# Substitutions in a minibinder against Internal virion protein A

## The starting design and its pose

The starting design is a 74-residue minibinder that meets Internal virion protein A through an N-terminal loop and two of its helices. All structures and binding effects described here are computed predictions, and none has been measured.

Target sequence: MMTLKKLTIGHLQDFLQNVRPLDIQEAEMGGVRFADTPLEELEECRCLVDENDNVYAIGGVEPIPDTDNVGAVWMLCTHRVEEHPIRFLKASKELLDFYLHVYKILANRAWLGNDLHIKWLTWMGANWQHKTPNDQCQYFYFQRKETPK

Starting design: MIPRRRRDRRRGGYYSKLNDNLLDFVVALLTGGDYDPEAALREAEEEVEDPDDEEALHERRRAFRLAVLERLRQ

Modelled complex:
Amino acid sequence: MMTLKKLTIGHLQDFLQNVRPLDIQEAEMGGVRFADTPLEELEECRCLVDENDNVYAIGGVEPIPDTDNVGAVWMLCTHRVEEHPIRFLKASKELLDFYLHVYKILANRAWLGNDLHIKWLTWMGANWQHKTPNDQCQYFYFQRKETPK
Amino acid sequence: MIPRRRRDRRRGGYYSKLNDNLLDFVVALLTGGDYDPEAALREAEEEVEDPDDEEALHERRRAFRLAVLERLRQ
Repeated sequence: MMTLKKLTIGHLQDFLQNVRPLDIQEAEMGGVRFADTPLEELEECRCLVDENDNVYAIGGVEPIPDTDNVGAVWMLCTHRVEEHPIRFLKASKELLDFYLHVYKILANRAWLGNDLHIKWLTWMGANWQHKTPNDQCQYFYFQRKETPK
Repeated sequence: MIPRRRRDRRRGGYYSKLNDNLLDFVVALLTGGDYDPEAALREAEEEVEDPDDEEALHERRRAFRLAVLERLRQ
């Protein structure tokens, strides 16, 4: 069973040793270098781990200011998601459902060069939108399903 | 998917050109496309005294979004 935990220095070290190179590139497109980021600046980050505390992914959802229940969702993955894709997909679907009880909309953009993320987001039901002006990234959102009265 | 820059978090969490672009996308989504992010950016650049002043540009862009979001709440 996979669990979501607060990011510790041990988790960050494991992540950095196992992170997919394309996920490093994607983080840098957002101006983030996790190797250079103090742990206290990652207080709100979570990590998805297996029973042996092996990190599959780090990520989170940050509220978008001045909106009602819209969150900026992000995730970066280690090679382990490719080694055990079924358990990762199951856990990520459960996390998506959890966050959509908190947020009406989860949104971001994804780098089109990171094929794993594009396939995963599509499988999860992302609503793809227009590309960024430089054509490197594409906007997407997930929306809470409204229950009829 | 792209994480947010650390510097943006330091300045109240949400300002930078990259964050403003995502927020503008969200407002366009919420308005069904009536809000035009490109036009809003151009207008904000014309209204600020110095468009290279990142904080002033951010505040003007935020003001446009707030006006639209307030109208949606009515």

In the loop, binder M1 nestles among target V73, W74, M75, W120, L121 and F140, with backbone hydrogen bonds to target E26, M75 and H117. Binder I2 hydrogen-bonds through its backbone to target N108 and R109, while binder P3 and R4 extend the contact. Helix 1 lays L18, L22, L23, F25, V26 and L29 against the target, and helix 3 gathers R62, L66, L69 and R73 around target D66.

Each candidate is made from the running best, initially the starting design, and compared with it.

## The N-terminal loop and helix 1

The first candidate carries R6K, at a loop arginine that only grazes target E41. Predicted binding is about the same, and the running best stands. The lysine brushes target E44 instead, which suggests that one peripheral positive charge serves as well as another.

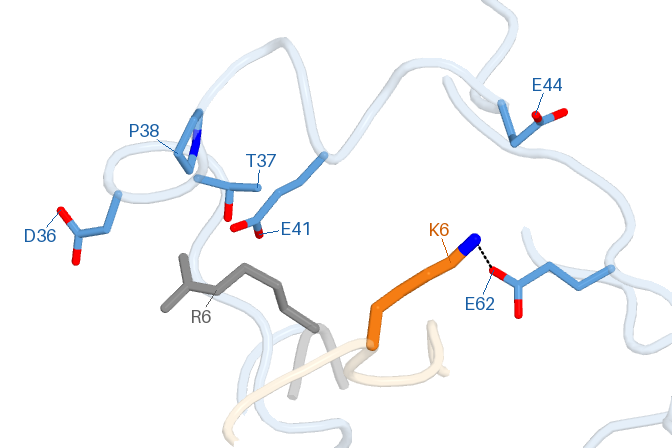
R6K near target E41 and E44, with the old side chain in gray, the new one in orange and target residues in blue. Each close-up shows one of several predicted models, with close polar atoms joined by dashes; the text counts only contacts that most of the models share.

In helix 1, L29W replaces a leucine that rests on target I105 and Y141. This candidate is much less likely to bind, by the model, and is set aside. No reliable pose emerges, so its contacts are unknown, but the indole may be too bulky for a site that accommodates leucine.

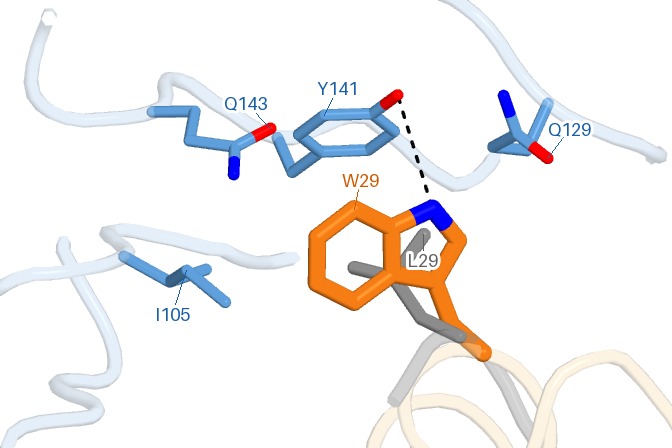
L29W with target I105, Q129, Y141 and Q143.

One turn earlier, V26M alters a valine in contact with target V70. The substitution is predicted to diminish binding sharply, and valine stays. The complex cannot be placed with confidence. A short, branched side chain plausibly lets the helix lie close, whereas the longer methionine needs more room.

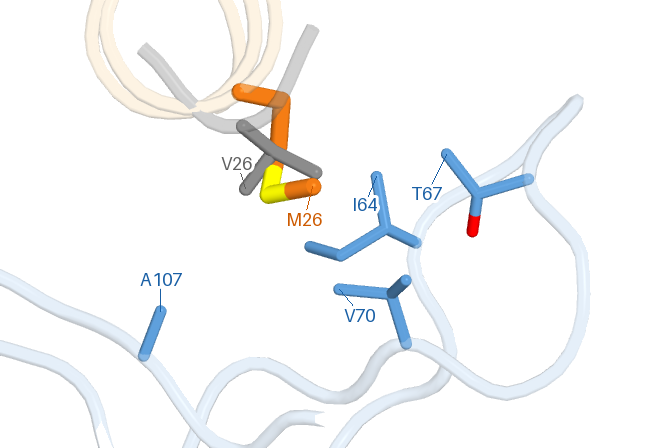
V26M with target I64, T67, V70 and A107.

L22E puts a carboxylate where the binder's leucine lies against target N108 and Y139. It is strongly disfavored by the calculation and is dropped. The pose is again uncertain, but a likely cost is that of stripping water from a charged group in a sheltered part of the interface.

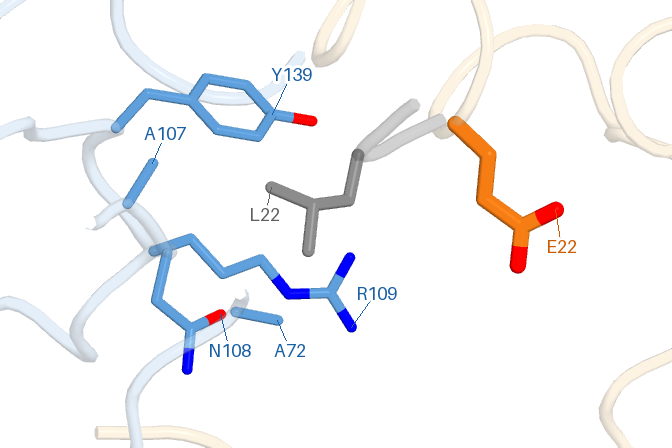
L22E with target A72, A107, N108, R109 and Y139.

R6H returns to the loop arginine beside target E41. Expected affinity is essentially unchanged, so the arginine remains. The histidine finds no lasting partner, although binder L30 now touches target T67. Together with R6K, this suggests that position 6 contributes little in this design.

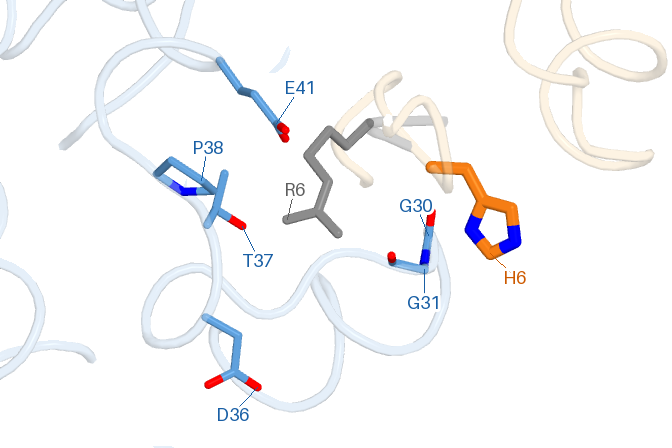
R6H near target D36, T37, P38 and E41.

R5P/F25S/L29F alters both loop and helix. Binder R5 skims target G30, G31 and V32, binder F25 sits on target Q129, Y139 and F140, and binder L29 meets target I105 and Y141. The candidate is predicted to bind far more weakly and is not kept. It yields no dependable pose. Serine removes an aromatic surface, phenylalanine adds bulk and proline restricts the backbone; any of these could be responsible.

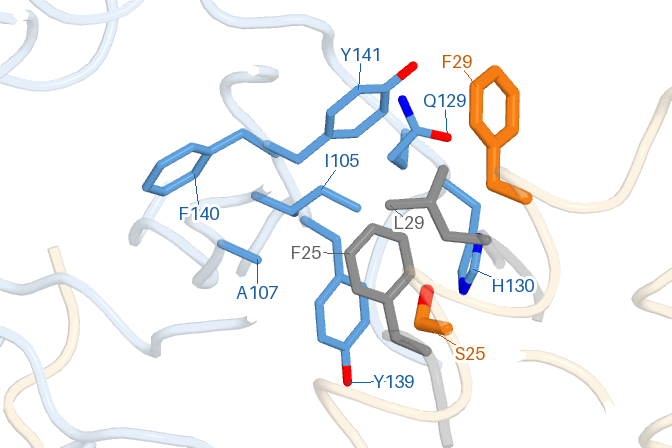
F25S and L29F with target I105, Q129, Y139, F140 and Y141.

M1L changes the residue enclosed by target V73, W74, M75, W120, L121 and F140. The calculation has no clear preference, and methionine is retained. Leucine preserves the backbone hydrogen bonds and all the packing except that on target M75, so the pocket appears to accept either aliphatic side chain.

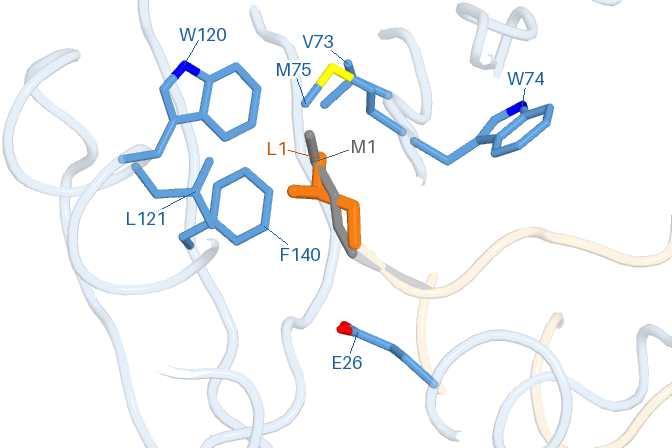
M1L among target V73, W74, M75, W120, L121 and F140.

R10E reverses the charge of a loop residue that has no persistent contact with the target. It is predicted to boost binding and becomes the running best. The glutamate has no steady partner either, so contacts do not explain the gain. One possibility is that it eases repulsion within the binder's arginine-rich loop.

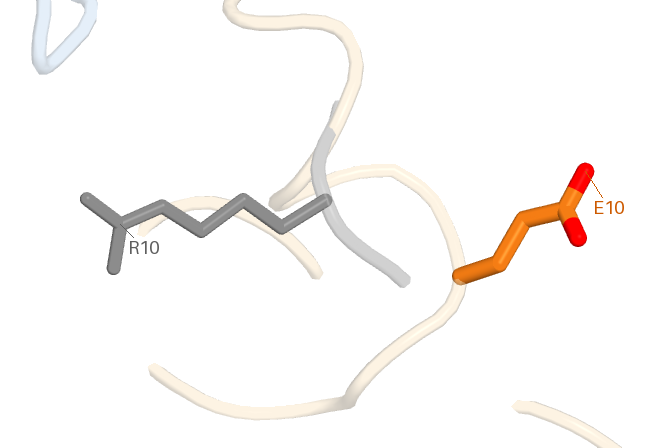
R10E, with the old binder laid onto the new pose and no target residue close enough to draw.

In P3I/L18V/N21R, the replaced proline lies against target A27, V32, F34, W74 and L76. Binder L18 only brushes target M29 and R109 in the running best, and binder N21 grazes target Y139. The combination is expected to reduce affinity and is discarded. The binder adopts a different pose, in which its I3 has no stable contact, its V18 skims target E62, P65 and A72, and its R21 rests on target P133 and Y139. Losing the proline's hydrophobic seat is a plausible cause, though the three effects cannot be separated.

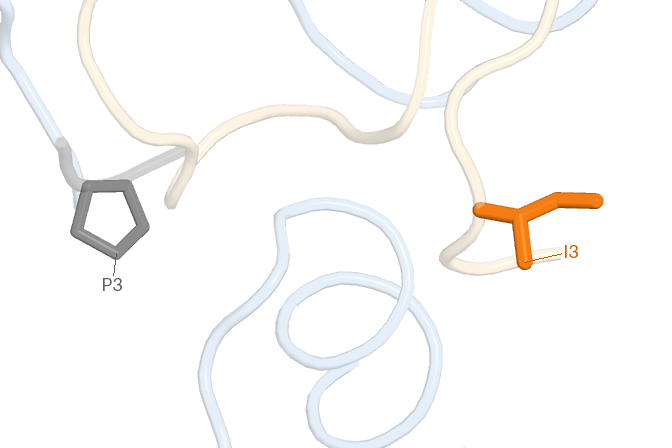
P3I, with the old binder superimposed on the new pose and no target residue near enough to show.

L23E introduces a charge at a helix 1 leucine that touches target I64. The candidate is about as likely to bind, by the model, and is not adopted. The glutamate barely reaches that isoleucine, but binder L22 now meets it, binder I2 meets target C137, and binder N21 gains a backbone hydrogen bond to target Y139. Position 23 probably lies nearer the solvent than position 22, allowing a carboxylate to stay hydrated.

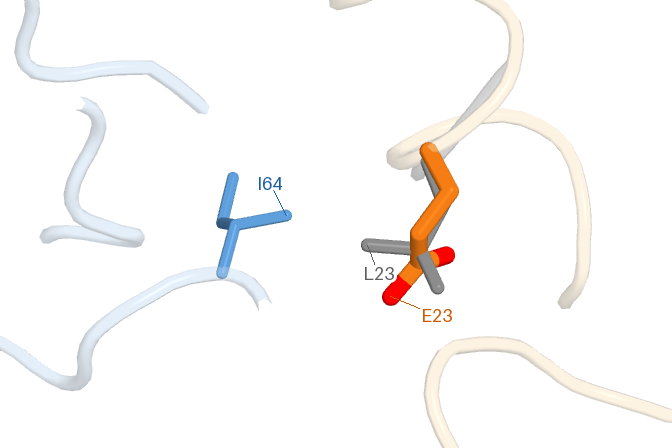
L23E beside target I64.

## Helix 3 and the target's D66 loop

L69E replaces a binder leucine that leans on target D66 and T67. It is expected to reduce affinity greatly, and the running best is unchanged. No trustworthy pose is obtained. Repulsion from the acidic target loop is a reasonable explanation, as is the loss of the leucine's fit.

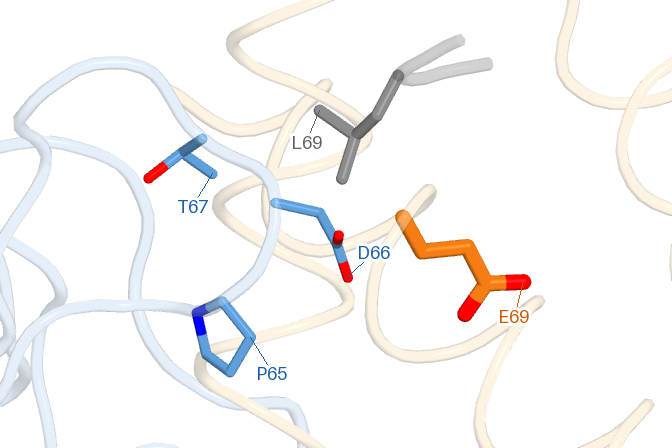
L69E laid onto the earlier design's pose, with target P65, D66 and T67.

L69Y offers the same target residues, D66 and T67, an uncharged aromatic ring. This candidate is predicted to bind much more weakly, and leucine stays. Its placement is also unresolved. Since charge cannot account for both results, the size and shape of leucine seem to matter here.

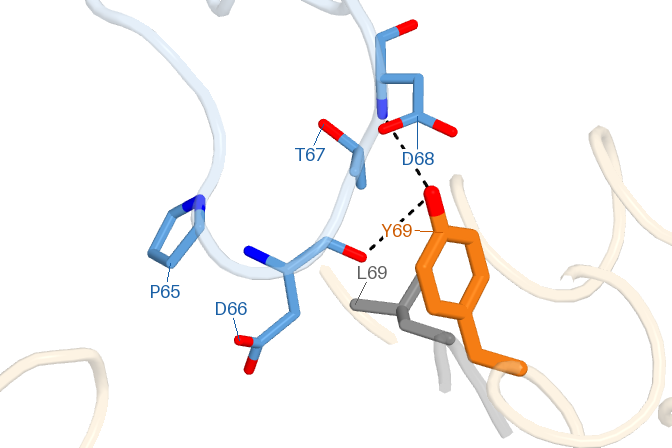
L69Y with target P65, D66, T67 and D68.

## The surface around target E62 and I64

R4Y exchanges a loop arginine that forms a salt bridge with target E62 and touches target A72. The substitution is predicted to boost binding greatly, making R4Y/R10E the running best. Tyrosine lies against both residues and makes a backbone hydrogen bond to target W74. Binder I2 gains a backbone hydrogen bond to target E26 and trades contact with target M29 for C137. Binder L22 reaches target R109, while binder P3 leaves target L76. A rigid ring may seat the loop better than a flexible, solvent-exposed ion pair does.

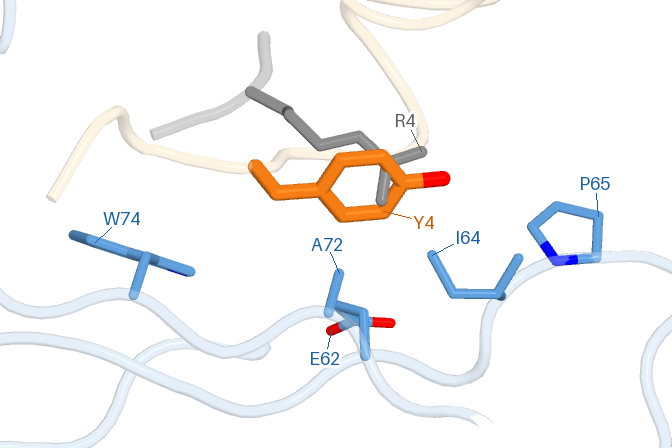
R4Y with target E62, I64, P65, A72 and W74.

N21A/L23E/F64I spans two binder helices. Binder N21 lightly touches target P133 and Y139, binder L23 rests on target I64, and binder F64 has no steady target contact. The candidate is expected to enhance affinity and becomes the running best. The alanine grazes target Y139, the glutamate lies along target I64 and P65, and the new isoleucine still has no lasting partner. Binder Y4 and L22 also reach target I64, while binder P3 loses target F34. Alanine may stabilize helix 1, and closer packing around target I64 may help. No single substitution can be credited, however, and L23E alone is neutral in the earlier background.

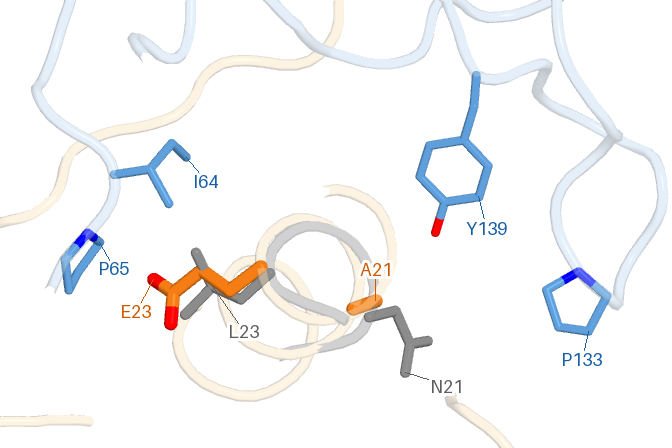
L23E and N21A with target I64, P65, P133 and Y139.

Y4R restores arginine where the tyrosine now covers target E62, I64 and A72 and hydrogen-bonds through its backbone to target W74. The reversal is disfavored by the calculation, so tyrosine stays. Arginine bonds to the backbone of target P63 and does not recover its salt bridge. Binder P3 regains target F34 and L76, and binder F25 regains target F140, but binder R5 loses a hydrogen bond to target E41 and binder E23 leaves target I64. The result supports the value of a ring at position 4 in a second background.

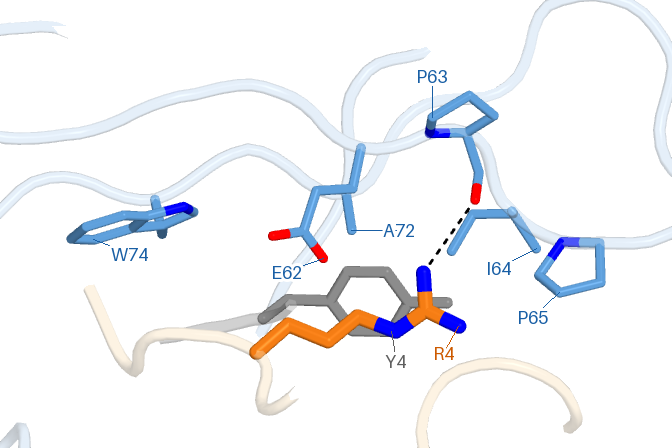
Y4R with target E62, P63, I64, A72 and W74.

Y4H places a smaller ring at the tyrosine's site on target E62, I64 and A72. Predicted affinity is about level, and the running best keeps tyrosine. Histidine contacts target E62, A72 and W74 and retains the backbone hydrogen bond. Binder R5 forms a salt bridge with target E41, and binder P3 and L22 reach target L76 and A107, respectively. A flat ring therefore seems more important than the tyrosine hydroxyl.

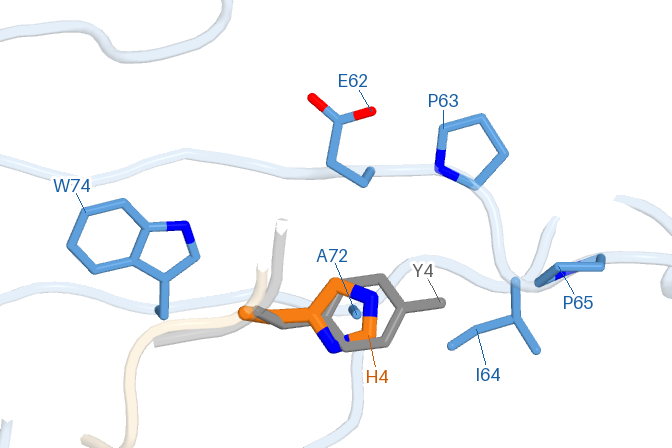
Y4H with target E62, P63, I64, A72 and W74.

## The interface as a whole

The best design overall carries R4Y/R10E/N21A/L23E/F64I. It is predicted to bind far more tightly than the starting design, and its interface is modelled with confidence.

Final design: MIPYRRRDRERGGYYSKLNDALEDFVVALLTGGDYDPEAALREAEEEVEDPDDEEALHERRRAIRLAVLERLRQ

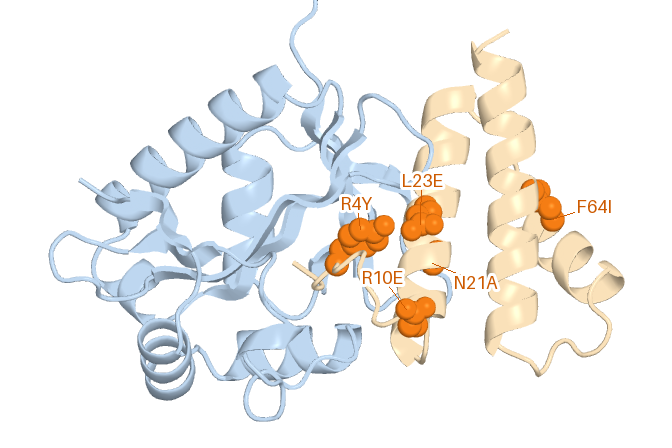
The final complex, with the target in pale blue, the binder in pale orange and side chains that differ from the start as orange spheres.

The predictions favor a binder whose N-terminus is held by backbone hydrogen bonds, with methionine or leucine at position 1 filling the pocket around target W74, W120 and F140. Binder I2 and P3 continue this anchor, although neither is varied alone. Position 4 is best served by a ring against target E62 and A72: tyrosine is favored over arginine, and histidine does about as well as tyrosine.

Along the helices, the predictions favor hydrophobic side chains of fitting size. Binder L22 lies on target N108 and Y139, binder V26 on target V70, binder L29 on target I105 and Y141, and binder L69 on target D66 and T67. Binder F25 adds an aromatic contact with target Q129 and Y139, though its contribution is not isolated. The periphery is more permissive, accepting lysine or histidine at binder position 6 and glutamate at 23, and preferring glutamate to arginine at 10. The changes to avoid, by the model, are glutamate at 22 or 69 and the larger side chains tried at the helical contacts: methionine at 26, tryptophan at 29 and tyrosine at 69.